Researcher: The target is dynein light chain from Schistosomatidae: MEISPNLIESSETKALVCHTDMSQSMQDDIITICLKYWNSCHSSLDTPACIKNALDKKYGSAWHCIIGDEYNSCVTHDSQCFLDFKFEKKSFMVYKTSL

The starting nanobody is: QVQLVESGGGLVQAGGSLRLSCAASGRTSSLISMGWYRQAPGKQRELVAAITSNGFTTYGDFVKGRFTISRGNAKNTVYLQMNSLSVEDTAVYYCAARSRVYIVDRDGNPVSYIYWGQGTQVTVSS

Predicted starting complex, target first:
């Protein structure tokens, strides 16, 4: 896919991947899903619940989603099913466990 | 902003081994993963192996334990050890690196950069 650098200038916003064991395609997809619901919060939706439900539907249960400002965490998760990233000073953490 | 230089390709007999190297320079702290893709004539480019900055590895299904990706002492270099090569492994092998930074456009869509090396030919003779 072609990327236009002119739209990347100082007026653009950024997401920064911190830790992950996911494949690149899964990172791309899950960040897209997370930001879709983050951008739609004008509907008063519970954003972590919406993200978790979407991930359950697409990748099977059981997904977990935490969004916050600053926190420490320690979780056990399925292999290749962990991602945390930062967007607009919020930390997003998603991971999958078995039932 | 990131430059990738591959080395180690060449001609090898079936059953043989080859070690590819890729050195990254520039703003390498912005990378979340490095790895290798390959493309044979008439085929689509496919993942061979990737390693994340925290050491997790992923392999293409066709690798079946024959290849190993590793990171050098300087974290800006990755290696692909290829063992038990067959004629089907003949391809151009590309080093690739993925940015940990996604640029989010005005519509909220995240896009990241993949940096590519120029490729190195691996030819396996029977």
């Amino acid at each position: 896919m072609e990327i236009s650098p002119n739209l990347i200038e100082s007026s653009e916003t950024k997401a920064l991947v911190c830790h992950t064991d996911m494949s690149q395609s899964m990172q791309d997809d899950i960040i897209t899903i997370c930001l879709k619901y983050w951008n739609s919060c004008h509907s008063s939706l519970d954003t972590p619940a919406c993200i978790k439900n979407a991930l359950d539907k697409k990748y099977g249960s059981a997904w977990h989603c935490i969004i916050g400002d600053e926190y420490n965490s320690c979780v056990t998760h399925d292999s290749q099913c962990f991602l945390d990233f930062k967007f607009e000073k919020k930390s997003f953490m998603v991971y999958k466990t078995s039932l | 902003q990131v430059q990738l230089v591959e080395s180690g390709g060449g001609l090898v007999q079936a059953g043989g081994s080859l070690r590819l190297s890729c050195a990254a320079s520039g703003r390498t702290s912005s990378l979340i993963s490095m790895g290798w893709y390959r493309q044979a004539p008439g085929k689509q480019r496919e993942l061979v192996a990737a390693i994340t900055s925290n050491g997790f590895t992923t392999y293409g299904d066709f690798v079946k334990g024959r290849f190993t990706i590793s990171r050098g002492n300087a974290k800006n270099t990755v290696y692909l050890q290829m063992n038990s090569l067959s004629v089907e492994d003949t391809a151009v092998y590309y080093c690739a690196a993925r940015s940990r930074v996604y640029i989010v456009d005005r519509d909220g869509n995240p896009v990241s950069y993949i940096y590519w090396g120029q490729g190195t030919q691996v030819t396996v003779s029977s």

Modeller: All structures and effects on binding here are computed rather than measured, so they may be mistaken.

Researcher: Numbering each chain sequentially, should the binder change P110N be considered a gain in binding?

Modeller: No, it is predicted to lose a great deal. P110 in CDR3 rests against the target's helix at I31, T32 and L35, and the mutant has no reliable bound structure. A polar amide probably suits this largely hydrophobic patch less well than proline's rigid ring.

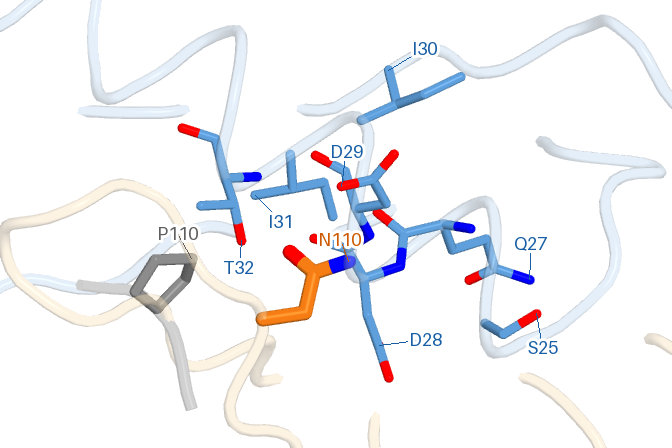
P110N beside target residues including I31 and T32, with the old side chain gray, the new one orange and the target blue. Throughout, dashed lines are the polar contacts of just the one model drawn; the discussion ignores those that don't recur across predictions.

Researcher: Is S112L a stronger or a weaker binder than the starting design?

Modeller: A much weaker one, by prediction. S112 in CDR3 only grazes the target's I3 and D28, yet with leucine the binder cannot be placed with confidence. There may be too little room for the larger side chain.

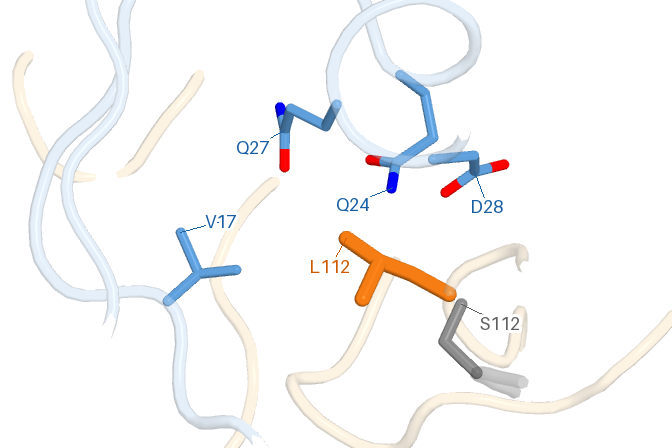
S112L with target residues V17, Q24, Q27 and D28.

Researcher: How does T58N bind compared with the starting design?

Modeller: It is predicted to bind more tightly, and becomes the best design so far. T58 in CDR2 has no lasting contact with the target, while asparagine just reaches the target's S23. An amide is a reasonable neighbour for a hydroxyl, though so light a touch hardly explains the gain.

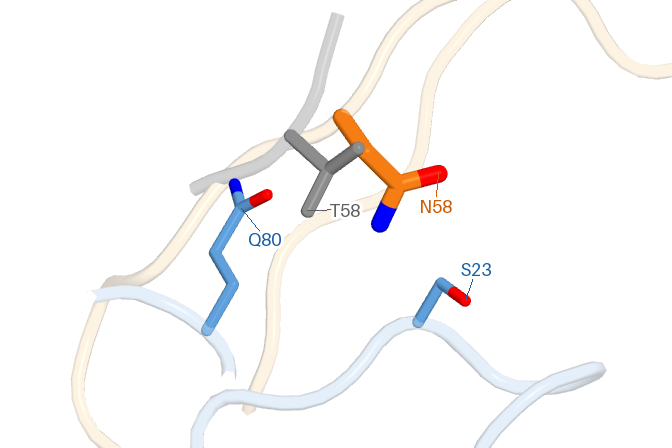
T58N with target residues S23 and Q80.

Researcher: Would V101W bind less well than the best design so far?

Modeller: No, it is expected to bind about as well, so valine stays. V101 in CDR3 lies against the target's K14. Tryptophan extends along that strand to A15 and L16, but the binder's V104 loses its contact with K14, which may cancel the benefit.

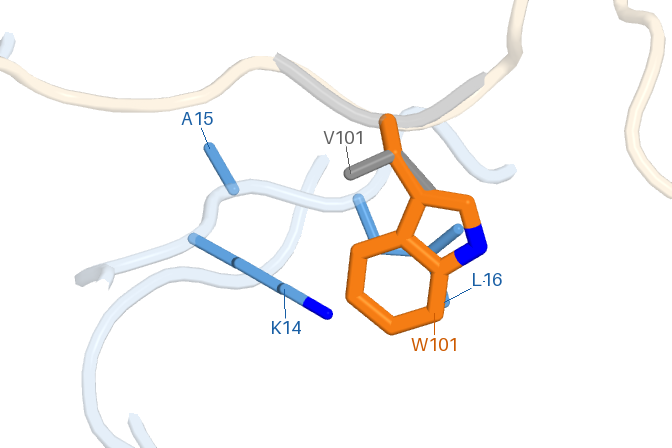
V101W with target residues K14, A15 and L16.

Researcher: Does F56G weaken or strengthen the binder's grip?

Modeller: It sharply weakens the predicted grip. F56 in CDR2 leans on the target's D21, and with glycine no convincing complex emerges. Losing the ring or loosening the backbone could matter in this particular sequence, but the contacts don't settle it.

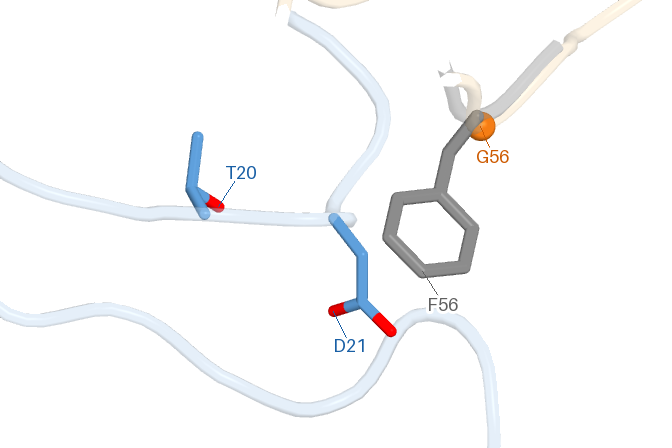
F56G with target residues T20 and D21.

Researcher: Does S33A strengthen the hold on the target?

Modeller: No, computed binding gets far weaker. S33 in CDR1 brushes the target's Q24, and the alanine mutant has no dependable placement. Only a hydroxyl is removed, which suggests that a polar group next to that glutamine is valuable.

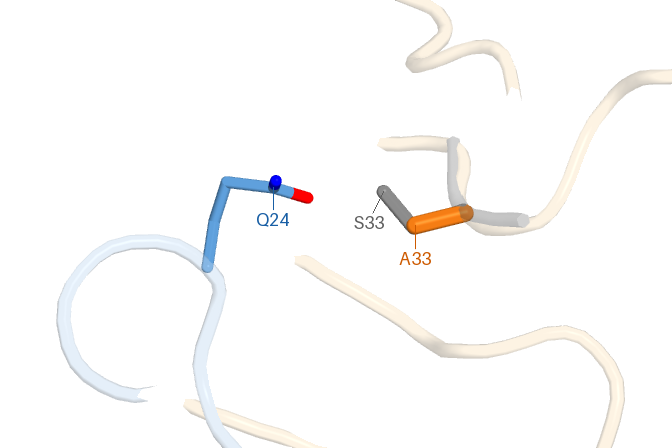
S33A with target residue Q24.

Researcher: Does Y113F count as a gain-of-binding mutant?

Modeller: No, the predicted effect is neutral, and tyrosine stays. Y113 in CDR3 contacts I3 and I8 near the target's N-terminus, while phenylalanine contacts P5 and I8. Either ring finds nonpolar partners, so the hydroxyl seems dispensable.

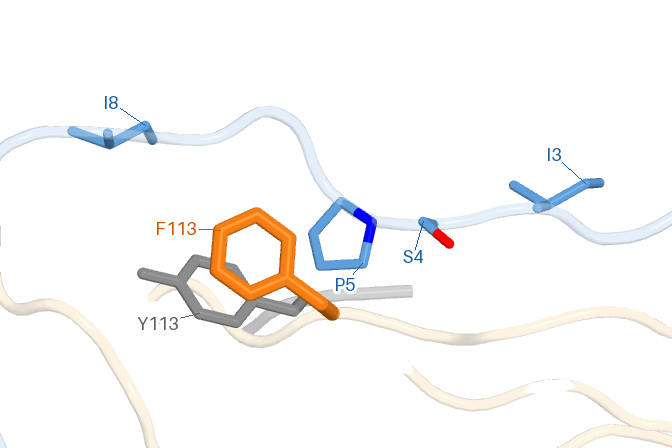
Y113F with target residues I3, S4, P5 and I8.

Researcher: Which better describes V111T together with Y113R, a stronger binder or a weaker one?

Modeller: A stronger one in the predictions, and both changes are carried forward. In CDR3, V111 touches the target's M1 and I3, and Y113 its I3 and I8. Neither replacement keeps a stable contact, and the binder's V104 loses the target's K14, so contacts don't explain the gain. Polar side chains may suit this part of the loop, but neither change can be credited alone.

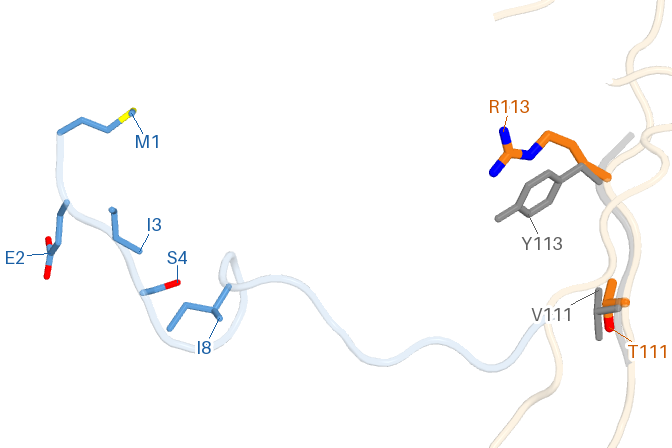
V111T and Y113R with target residues including M1, I3 and I8.

Researcher: On this background, how does F56G compare with the best design so far?

Modeller: It is modelled as binding more tightly, and is kept. Glycine barely reaches the target's D21, where the ring rested, but its CDR2 neighbours engage. T52 now lies against the target's D21, N54 meets its T20, and T57 makes a backbone hydrogen bond to its Q80. Removing the ring may let the loop settle closer. The same change fares very badly without V111T and Y113R, so its effect appears to depend on context, for reasons the contacts don't reveal.

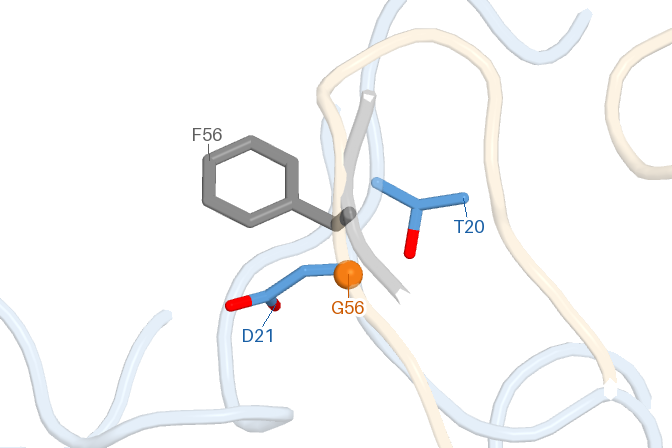
F56G with target residues T20 and D21.

Researcher: Would R98L bind less well?

Modeller: Yes, far less well, according to the prediction. R98 in CDR3 lies along the target's Q24 and forms a salt bridge with its D28. Leucine has no charge to offer that aspartate, which probably explains why no reliable complex is found.

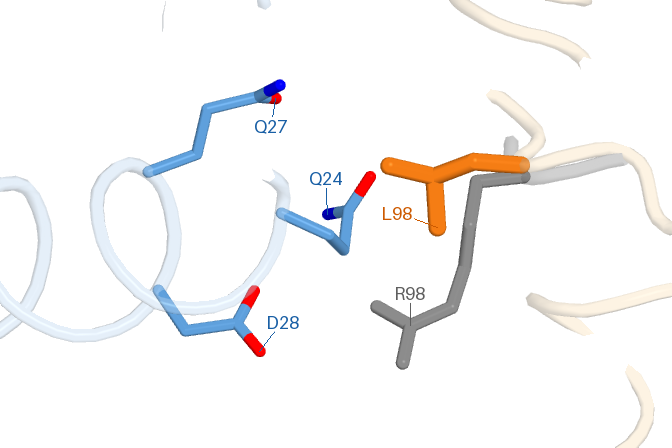
R98L with target residues Q24, Q27 and D28.

Researcher: Do R98E and S112Q together weaken or strengthen the grip?

Modeller: They are predicted to weaken it greatly, leaving the binder's position uncertain. Glutamate would put a negative charge by the target's D28, where arginine made a salt bridge, and glutamine enlarges a serine that only skims the target's Q24. Repulsion is a plausible cause, but the two effects can't be separated.

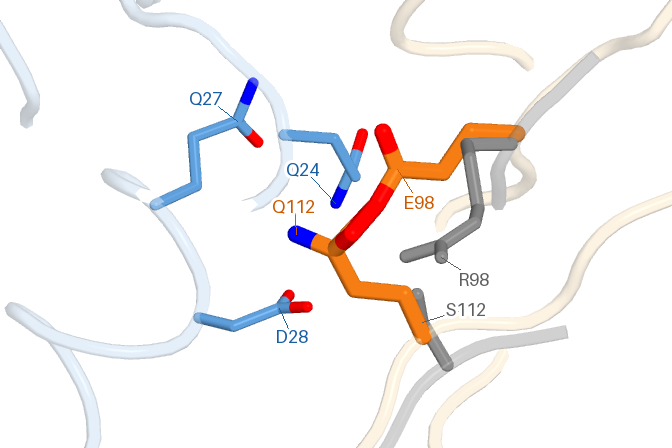
R98E and S112Q with target residues Q24, Q27 and D28.

Researcher: Does R100Y with V101Y strengthen the hold?

Modeller: No, predicted binding falls steeply, with no trustworthy bound structure. R100 in CDR3 covers the target's L16 and V17, pairs backbone to backbone with V17, and makes further hydrogen bonds to the backbone of V17 and C18. The binder's V101 meets the target's K14. Two bulky rings may upset this strand pairing, though either change could be responsible.

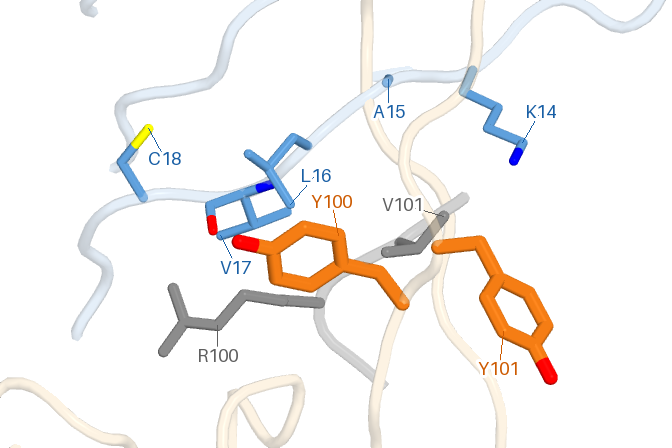
R100Y and V101Y with target residues K14 to C18.

Researcher: Should T52N with P110G be considered a gain in binding?

Modeller: No, the pair brings a large computed loss and no clear binding position. The binder's T52 hydrogen-bonds to the backbone of the target's T20 and nestles against T20 and D21, while the binder's P110 rests on the target's I31 and T32. Asparagine may disturb the first fit, and glycine removes a ring and adds flexibility at the second. Their shares of the loss are unknown.

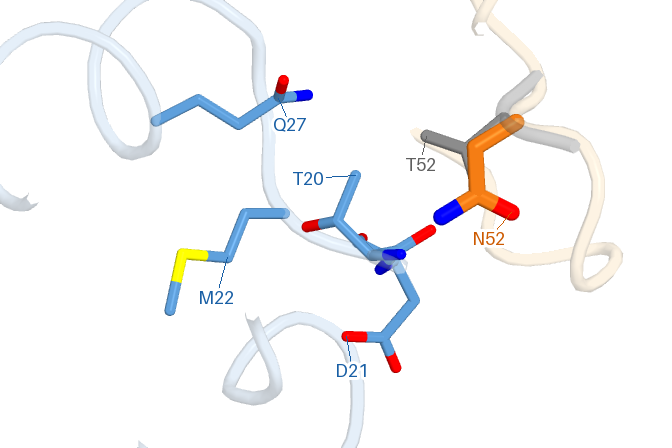
T52N with target residues T20, D21, M22 and Q27.

Researcher: Is R98S a stronger or a weaker binder than the best design so far?

Modeller: A far weaker one, as modelled, and it cannot be placed reliably. Short, neutral serine cannot replace the salt bridge to the target's D28 and is unlikely to cover its Q24. Since leucine also fares badly, arginine's charge and reach seem to be what matter.

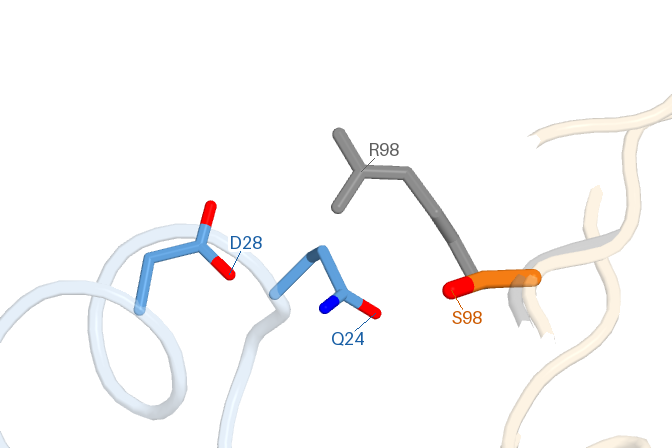
R98S with target residues Q24 and D28.

Researcher: Describe how S53K binds by comparison.

Modeller: It is predicted to bind much more weakly. Neither serine nor lysine at this CDR2 position keeps contact with the target. However, the binder's I32 comes away from the target's V17 and T20, and the binder's T52 loses its hydrogen bond to T20. The long, charged side chain may displace the surrounding loops.

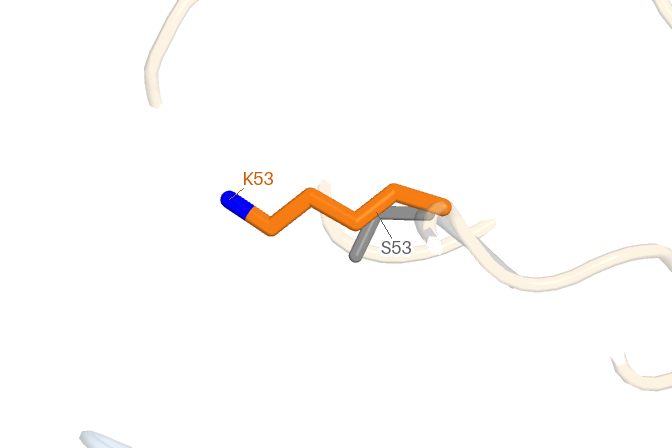
S53K, with no target residue near enough to draw.

Researcher: Would Y102T bind less well?

Modeller: Yes, the expected loss is large, and no convincing complex remains. Y102 in CDR3 pairs its backbone with the target's A15, fits against its V17, D28 and I31, and hydrogen-bonds to its Q24 and D28. Threonine has a hydroxyl too, but is probably too short to span strand and helix.

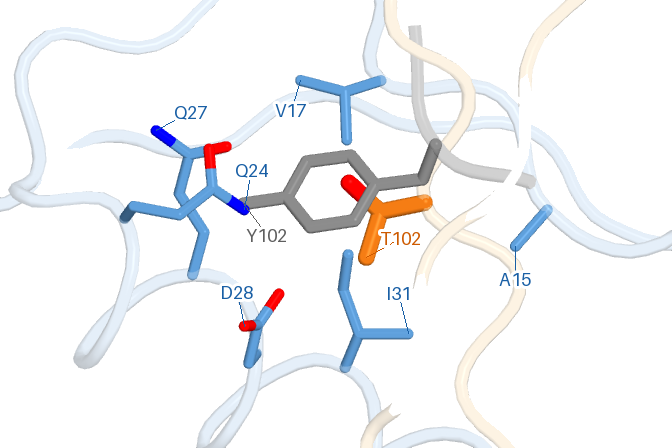
Y102T with target residues including A15, V17, Q24, D28 and I31.

Researcher: Does the binder change T28I weaken or strengthen the grip?

Modeller: It strengthens the predicted grip, and is carried forward. Neither threonine nor isoleucine at this CDR1 position makes a steady contact with the target, so the interface offers no explanation. An effect on loop shape is possible.

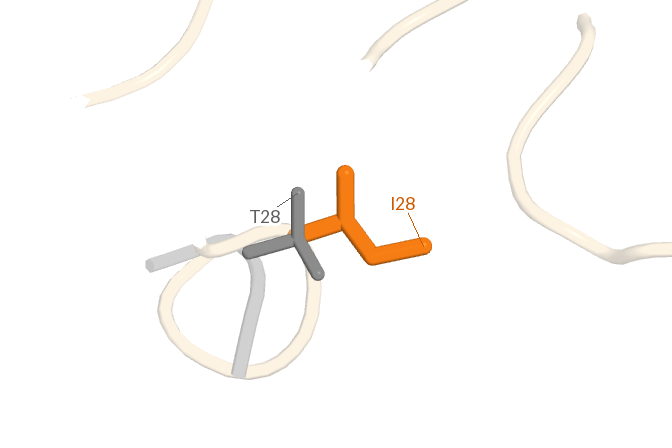
T28I, with no target residue near enough to draw.

Researcher: Does Y102I strengthen the hold on the target?

Modeller: No, modelled binding gets weaker. Isoleucine keeps the backbone bond to the target's A15 and lies against its A15 and V17, but gives up tyrosine's contacts with the helix at Q24, D28 and I31. The binder also loses the S33 hydrogen bond to Q24, the R98 salt bridge to D28 and the R100 packing against V17, although its P110 gains a contact with D28. Tyrosine seems to organise the polar network around it.

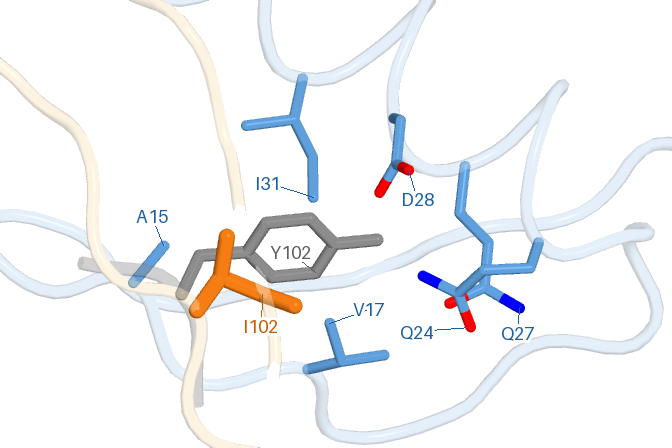
Y102I with target residues including A15, V17, Q24, D28 and I31.

Researcher: Is I32N with I114L a gain-of-binding mutant?

Modeller: No, it is predicted to lose binding. I32 in CDR1 sits against the target's V17 and T20. Asparagine keeps V17 and adds a hydrogen bond to the target's Q27, but loses T20. Position 114 in CDR3 has no lasting target contact with either side chain. The new bond may not repay the lost hydrophobic packing, though an indirect effect of I114L can't be excluded.

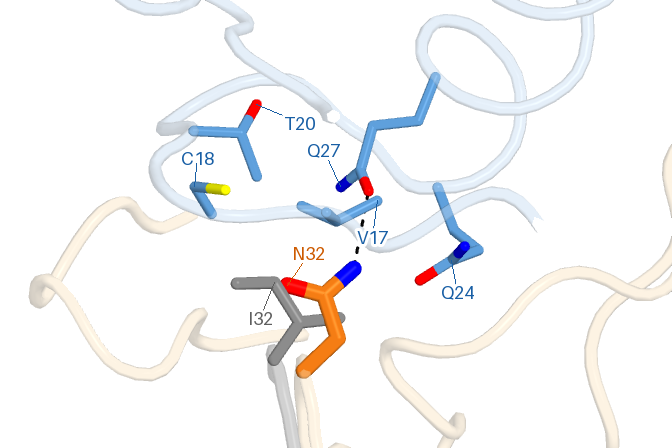
I32N with target residues including V17, T20 and Q27.

Researcher: Which design is best overall?

Modeller: The one carrying T28I, F56G, T58N, V111T and Y113R, which has a confidently modelled interface and is predicted to bind far better than the start: QVQLVESGGGLVQAGGSLRLSCAASGRISSLISMGWYRQAPGKQRELVAAITSNGGTNYGDFVKGRFTISRGNAKNTVYLQMNSLSVEDTAVYYCAARSRVYIVDRDGNPTSRIYWGQGTQVTVSS

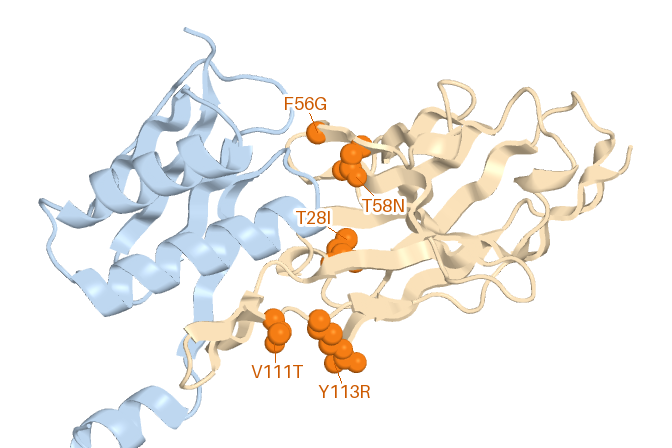
The whole final complex, with the target pale blue, the binder pale orange and side chains that differ from the start as orange spheres.

Researcher: What does this target want from a binder?

Modeller: The predictions favour a CDR3 that runs along the target's strand, with the backbones of R100, Y102 and V104 bonded to the target's V17, A15 and T13. The same loop holds the helix through a long, positive side chain at 98 for the target's D28, tyrosine's ring and hydroxyl at 102, and proline at 110 against the target's I31 and T32. The binder's hydrophobic V104 meets the target's L35 and F87.

In CDR1, they favour hydrophobic I32 on the target's V17 and T20, and the S33 hydroxyl by its Q24. In CDR2, they favour T52 against the target's T20 and D21, N58 by its S23, and glycine at 56, though the glycine helps only in the design with polar T111 and R113.

They argue against removing the charge at binder position 98, shortening Y102, replacing P110, or putting lysine at 53 or leucine at 112 in place of a small serine. Extra contact is not enough in itself, since tryptophan at 101 touches more of the target with no predicted gain.